Client: I have a 90-residue minibinder for a bacterial ASCH domain-containing protein. How does it sit?

The target: MGQWLLVRQKSTGKAEPEKIYKGVGAMKAITIREPWASMIADGKKMIEVRTWKTRHRGKLLLCAGKRKPGPLAGLAFAVADLADVRPLRPTDRNKTGGIFIPGAYAWVLSNIKKIQPFPARGWPGIFDHPIN

The starting design: DDMTQEDEQRPELNVLQRALNRIQREVATAQATGGGATIRSTLTTAVDTLQSLLIYLNAMTDSVTEAFRRRARRLRRDIRAYKAEAEGLL

Computed backbone of the complex, before any changes:
């Protein structure tokens, strides 16, 4: 089976270490702030709401942002399948944690598998997280 | 396949702004043409949606540009003011 090692690449222009190489591949990741990250981990939310779309489908590492306090803040906590990205519907509200925004997109997550959480700095958008 | 942070955040503010504008038009239409039950239903939906806009806006990653921060502050103020107005009509 694959192994996951925490290596982050910073691309924002901030004065941070460039990267720590560990392997030959990467997994796409996104940052989700608390309390939404915990709702995903608890099975209460399966649709992420974003005002932008992506062509990416398949594996997505879920990282909880640090800006809001919470049990998962600052940690990668799950791997999911990004099964679909489509226009958000009002009827999605029970899967988004109660959020509805006209003109936003539903990022439909399936096969959400919790992992042993590990420290991971979140970045805006979809970013590459190194893997074994 | 990666998008720059600035590009993503600019489209996000536009989506939220358009959502606010749409809500205002829907309420204005209901006030001009609707009965009391329709107006109350429209206002209740508007308040719920405006709250979603605030939650999303407050959760957005801060931009590195002052122009973005100014737009975000203006939009937040406009949403809050209109939500309070809509609540007062209920």
């Amino acid at each position: 089976m694959g192994q996951w090692l925490l290596v982050r690449q910073k691309s924002t222009g901030k004065a941070e270490p460039e990267k720590i190489y560990k392997g030959v591949g990467a997994m796409k990741a996104i940052t989700i702030r608390e309390p939404w990250a915990s709702m995903i981990a608890d099975g209460k939310k399966m649709i992420e709401v974003r005002t932008w779309k992506t062509r990416h489908r398949g594996k997505l590492l879920l990282c909880a942002g640090k800006r809001k306090p919470g049990p998962l803040a600052g940690l990668a906590f799950a791997v999911a399948d990004l099964a679909d990205v489509r226009p958000l519907r009002p009827t999605d509200r029970n899967k988004t944690g109660g959020i509805f925004i006209p003109g936003a997109y539903a990022w439909v997550l399936s096969n959400i598998k919790k992992i042993q959480p590990f420290p991971a700095r979140g970045w805006p958008g979809i970013f590459d997280h190194p893997i074994n | 396949d990666d998008m720059t942070q600035e590009d993503e955040q600019r489209p996000e503010l536009n989506v939220l702004q358009r959502a606010l504008n749409r809500i205002q038009r829907e309420v204005a239409t209901a006030q001009a043409t609707g009965g009391g039950a329709t107006i109350r239903s429209t206002l209740t939906t508007a308040v719920d949606t405006l709250q979603s806009l605030l939650i999303y806006l407050n959760a957005m990653t801060d931009s590195v540009t002052e122009a973005f921060r100014r737009r975000a502050r203006r939009l937040r103020r406009d949403i809050r003011a209109y939500k309070a107005e809509a609540e007062g009509l209920l």

Consultant: All the structures and outcomes here are computed, and none is measured. The binder uses its first two helices. On helix 1, Glu12 and Val15 meet target Thr51, while Leu16 and Ala19 rest on target Ile101 and Pro102. On helix 2, Ser52 hydrogen-bonds to the backbone of target Phe100, Ile55 lies against target Trp36 and Ile99, and Tyr56 spans target Arg50, Thr51 and Ile101. In the following loop, Asp62 forms a salt bridge with target Arg67.

Client: What happens with E8W, L16F and S52T?

Consultant: That design ranks far worse, with no reliable placement on the target. Glu8 has no steady contact to lose. A larger ring at 16 might crowd target Ile101, or threonine's extra methyl might disturb the bond to target Phe100, but the effects cannot be separated.

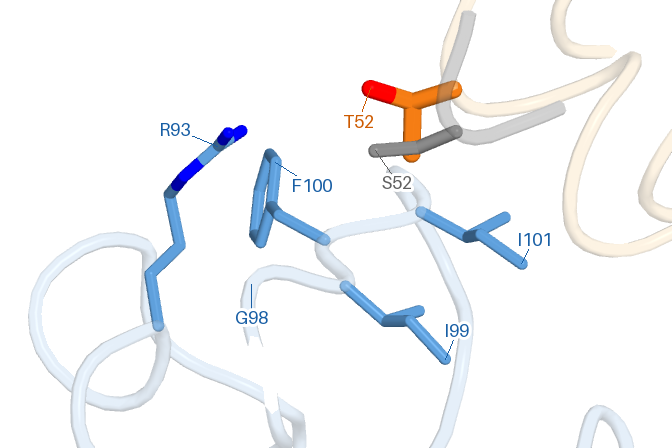
S52T near target Ile99 and Phe100, with the old side chain gray, the new one orange and target residues blue. Each close-up shows one of several predicted models, with close polar atoms joined by dashes; the text counts only contacts that most of the models share.

Client: And D62V with S63D?

Consultant: It comes out ahead in the prediction and becomes the current lead. Valine gives up the loop's salt bridge to target Arg67, and neither new residue makes a steady contact. That bridge appears dispensable, though the contacts leave the gain unexplained.

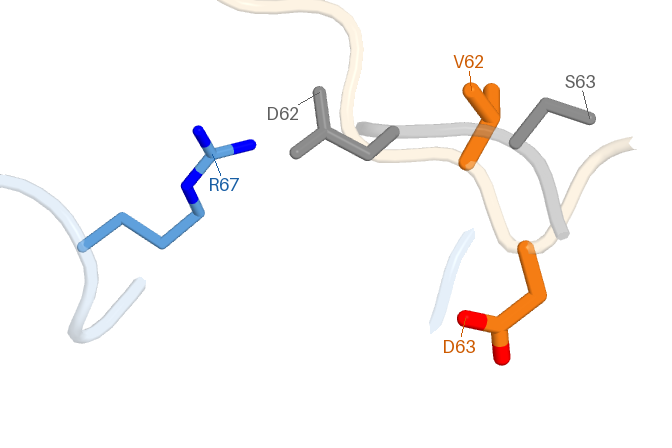
D62V and S63D beside target Arg67.

Client: Building on that, what about S52D and A59V?

Consultant: The pair falls far behind. Asp52 keeps the bond to target Phe100 and adds a salt bridge to target Arg93. Val59 presses against target Arg33 and Trp36 but loses alanine's backbone bond to Arg33. The binder shifts, separating its Leu16 from target Ile101 and breaking a hydrogen bond from its Tyr56 to target Thr51. Those losses may outweigh the additions.

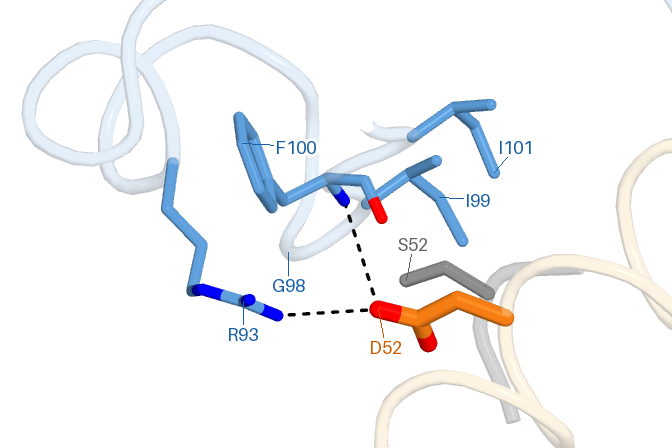
S52D with target Arg93, Ile99 and Phe100.

Client: Suppose Y82F accompanies S52D and A59V?

Consultant: This also ranks far worse. Position 82, on helix 3, has no steady target contact with either ring. Val59 keeps the backbone bond to target Arg33 this time, yet the binder shifts and its Tyr56 again loses a hydrogen bond to target Thr51. The shared pair seems to suit this lead poorly.

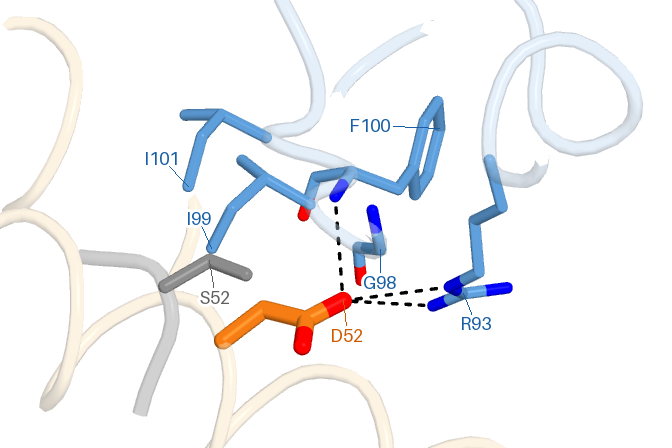
S52D beside target Arg93 and the Gly98 to Ile101 stretch.

Client: How do Q5E, D48E and Y56F fare?

Consultant: They come out behind. Glu5 reaches target Pro124, while Glu48 loses aspartate's faint contact with target Arg93. Phe56 stays against target Thr51 and Ile101 but has no hydroxyl to bond with Thr51. The binder moves, and its Glu12 loses a bond to Thr51 too. Leaving that threonine short of polar partners may be the cost.

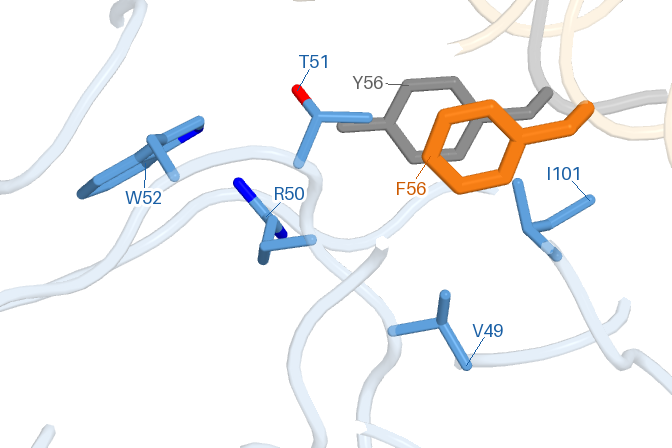
Y56F among target Val49, Thr51 and Ile101.

Client: What about Q5H, D7P, E12M and I55F?

Consultant: The prediction is about level, so the current lead stays. In a shifted pose, Met12 trades glutamate's bond to target Thr51 for packing on target Arg50, Thr51 and Ile101. Phe55 keeps target Trp36 but exchanges Ile99 for Gly98. His5 bonds to the backbone of target Thr31, and Pro7 makes no steady contact. Gains and losses plausibly cancel.

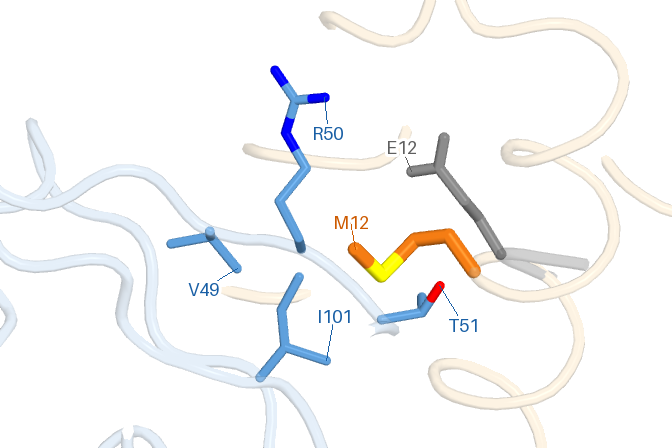
E12M near target Arg50, Thr51 and Ile101, with the old binder laid onto the new pose.

Client: And P11S, S52D and Y56F together?

Consultant: That design ranks better and is now the current lead. Where proline had no steady contact, Ser11 hydrogen-bonds to both the backbone and side chain of target Thr51. Phe56 packs against target Thr51 and Ile101, and Asp52 pairs with target Arg93. As the binder resettles, its Met3 reaches target Trp52 and Gly125, and its Glu8 bridges to target Arg50. Serine may take over the lost tyrosine hydroxyl's role, which would explain why Y56F fares differently here, but no substitution earns the credit alone.

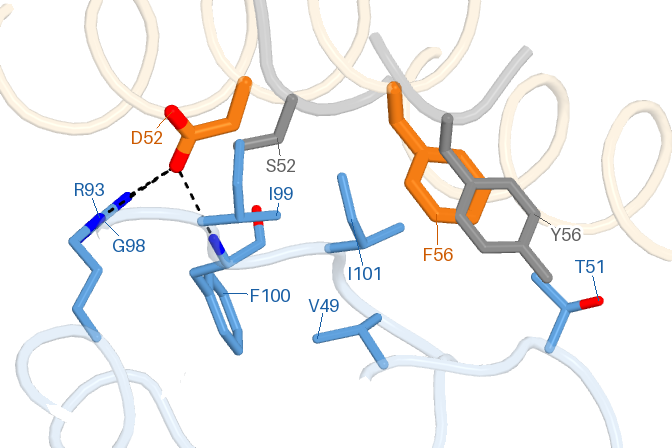
Y56F and S52D with target Thr51, Arg93, Ile99 and Ile101.

Client: From there, what do E8Q and I55T do?

Consultant: They put the design behind. Neutral Gln8 rests on target Trp52, losing the salt bridge to target Arg50 and a backbone bond to target Gly125. Thr55 still touches target Trp36 and Ile99, but is smaller and more polar than isoleucine. Either the lost charge or the poorer hydrophobic cover could be responsible.

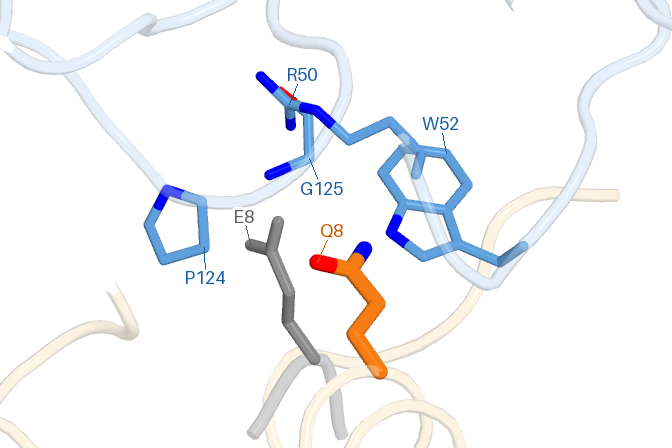
E8Q near target Arg50, Trp52 and Gly125.

Client: How about R22Q with A59V?

Consultant: The ranking is essentially unchanged, and neither is kept. Arg22 only grazes target Pro102 and Gly103, so glutamine gives up little. Val59 retains the backbone bond to target Arg33 and the contact with target Trp36, and adds packing against Arg33. Valine seems tolerated in this setting.

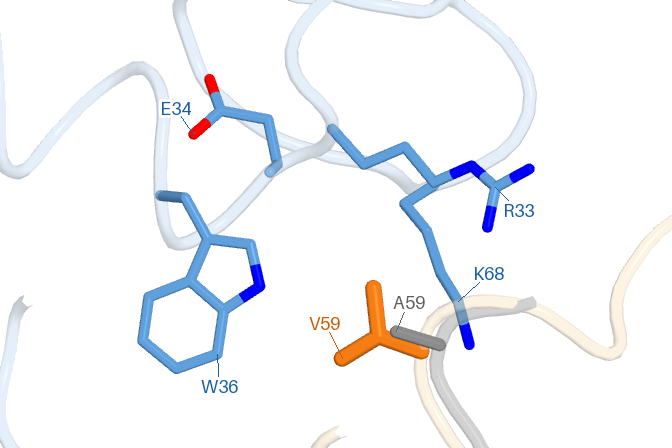
A59V beside target Arg33 and Trp36.

Client: What of S11E, E12Q, L16M and R22Y?

Consultant: These come out far behind. Gln12 still lies on target Thr51 and Tyr22 gains packing on target Pro102, but Met16 only brushes target Ile101, and Glu11 loses serine's bonds to Thr51. Glutamate is probably too long to make them, although the other substitutions may contribute.

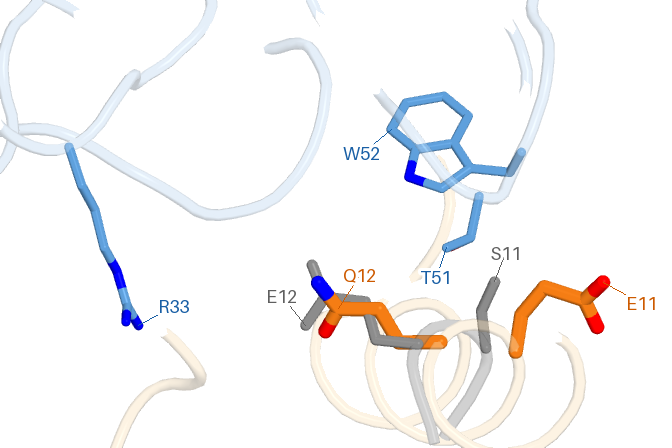
E12Q and S11E near target Thr51 and Trp52.

Client: And T4I with V15Y?

Consultant: That ranks far worse, and no dependable pose emerges. Thr4 hardly reaches target Pro124, whereas Val15 nestles against target Thr51 and Gly103. My inference is that tyrosine is too bulky there, though T4I cannot be cleared.

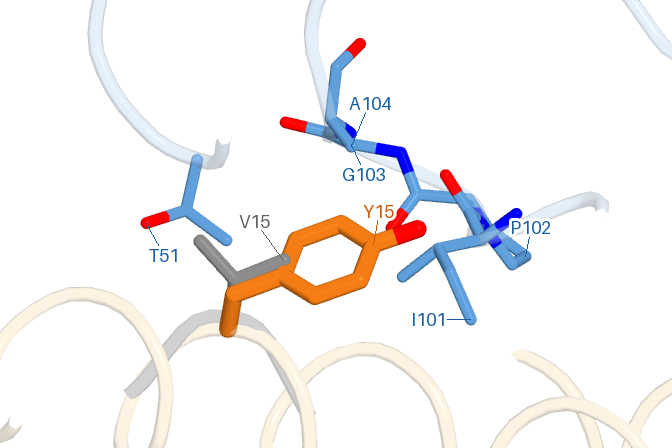
V15Y near target Thr51 and Gly103, with the variant laid onto the earlier design's pose.

Client: What do L53E and F56L give?

Consultant: A design far behind the current lead, with an uncertain placement. Leu53 and Phe56 both cover target Ile101. Glutamate would put a charge against that hydrophobic side chain, and leucine would remove the broad ring that also reaches target Thr51. Either could undermine the patch.

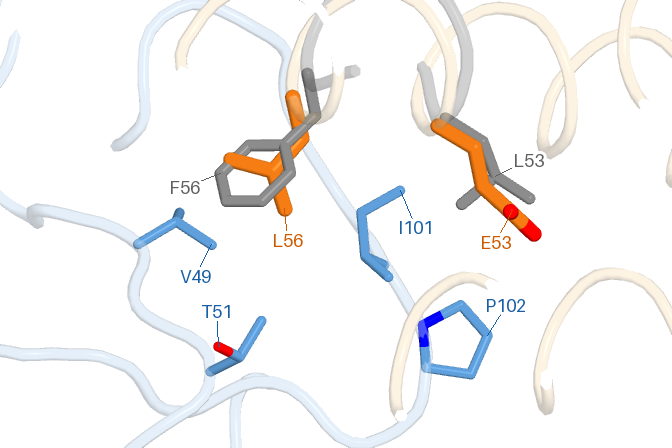
F56L and L53E around target Thr51 and Ile101.

Client: How do V15I, I55L and F56M compare?

Consultant: Far worse, again without a trustworthy pose. In the current lead, these positions meet target Thr51, Gly103, Trp36, Ile99 and Ile101. All the replacements are hydrophobic, which suggests that shape matters too: branching changes at 55, the ring disappears at 56, and position 15 grows.

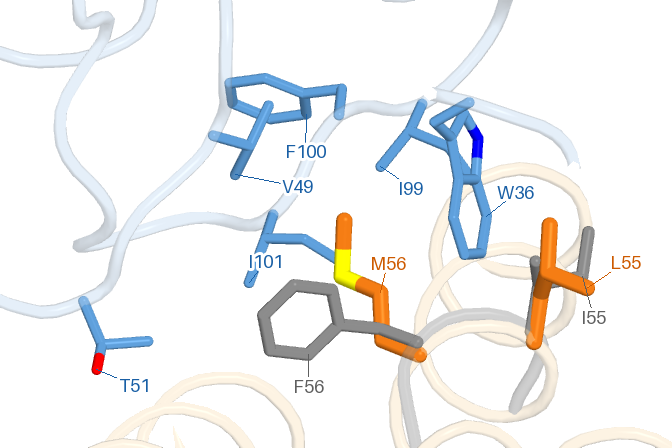
F56M and I55L near target Trp36, Ile99 and Ile101, with the variant laid onto the earlier design's pose.

Client: What about M3Y, S11L, R22Q and D52W?

Consultant: The prediction puts them far behind and cannot place the binder reliably. Leu11 lacks a hydroxyl for target Thr51, and tryptophan at binder position 52 cannot form a salt bridge with target Arg93. Tyr3 replaces the methionine that lay on target Trp52. R22Q, seen earlier in a level design, is the least likely cause.

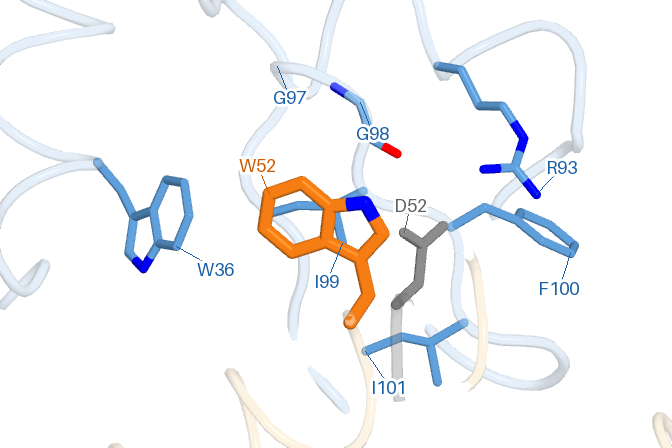
D52W with target Arg93, Ile99 and Phe100.

Client: And M3D with S11I?

Consultant: This pair ranks far worse. Neither new residue holds a steady contact, so the packing on target Trp52 and Gly125 and serine's bonds to target Thr51 disappear. Binder Glu8 also loses target Arg50, and binder Leu16 leaves target Ile101. Helix 1 appears to loosen more widely.

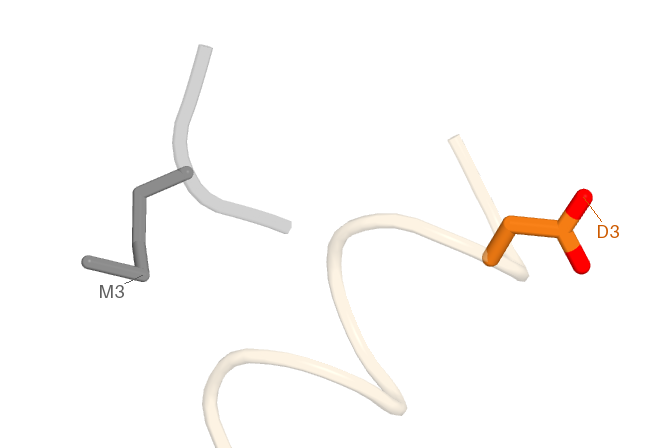
M3D, with the old binder laid onto the new pose and no target residue close enough to be drawn.

Client: What happens with D2Y, L43F, A59V and V62P?

Consultant: They come out ahead, making this the current lead. Positions 2, 43 and 62 have no steady target contact before or after. Val59 adds packing on target Arg33, but it did that in a level design too, so the contacts do not account for the gain. Proline might stiffen the loop, though that is conjecture.

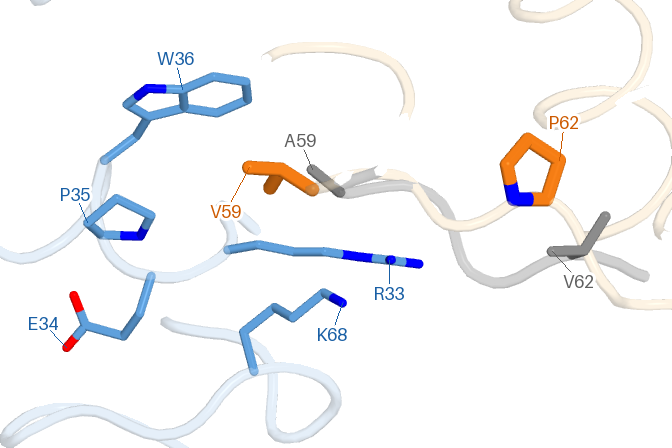
A59V and V62P near target Arg33, Trp36 and Lys68.

Client: Which design is best overall?

Consultant: That one, which ranks far better than the start and has a confidently predicted interface. It carries D2Y, P11S, L43F, S52D, Y56F, A59V, D62P and S63D. In this model, binder Asp63 bridges to target Arg67, and binder Asn58 and Thr61 hydrogen-bond to target Lys68.

Its sequence: DYMTQEDEQRSELNVLQRALNRIQREVATAQATGGGATIRSTFTTAVDTLQDLLIFLNVMTPDVTEAFRRRARRLRRDIRAYKAEAEGLL

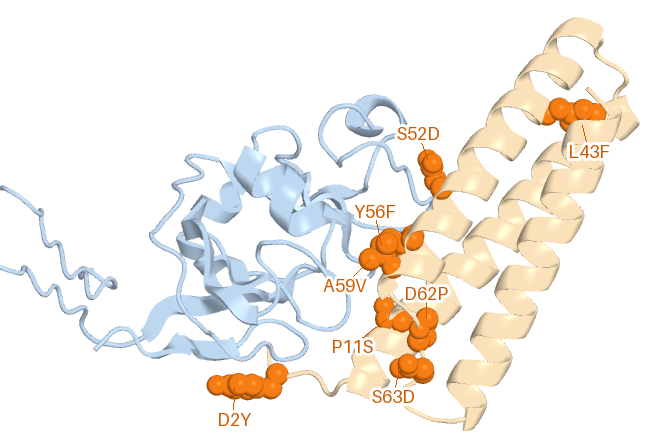
The final complex, with the target pale blue, the binder pale orange and side chains that differ from the start as orange spheres.

Client: So what does this target want from a binder?

Consultant: The predictions favor closely fitted hydrophobic side chains over target Trp36, Ile99 and Ile101, supplied by Leu53, Ile55 and an aromatic ring at 56, with a compact Val15 beside target Gly103. They favor a hydrogen-bond partner for target Thr51, here the small Ser11 alongside Phe56. Around that center, they favor Glu8 facing target Arg50, Asp52 facing target Arg93 and Met3 on target Trp52, while position 59 keeps a backbone bond to target Arg33.

They disfavor designs with bulk at 15, a large side chain replacing Ser11, charge at 53 or no ring at 56. These substitutions all came in groups, so each preference is an inference. Context matters as well: Asp52 and Phe56 come out ahead only when combined with Ser11, and a new salt bridge offers no predicted advantage in the designs where the shifted binder loses bonds to target Thr51 without replacing them.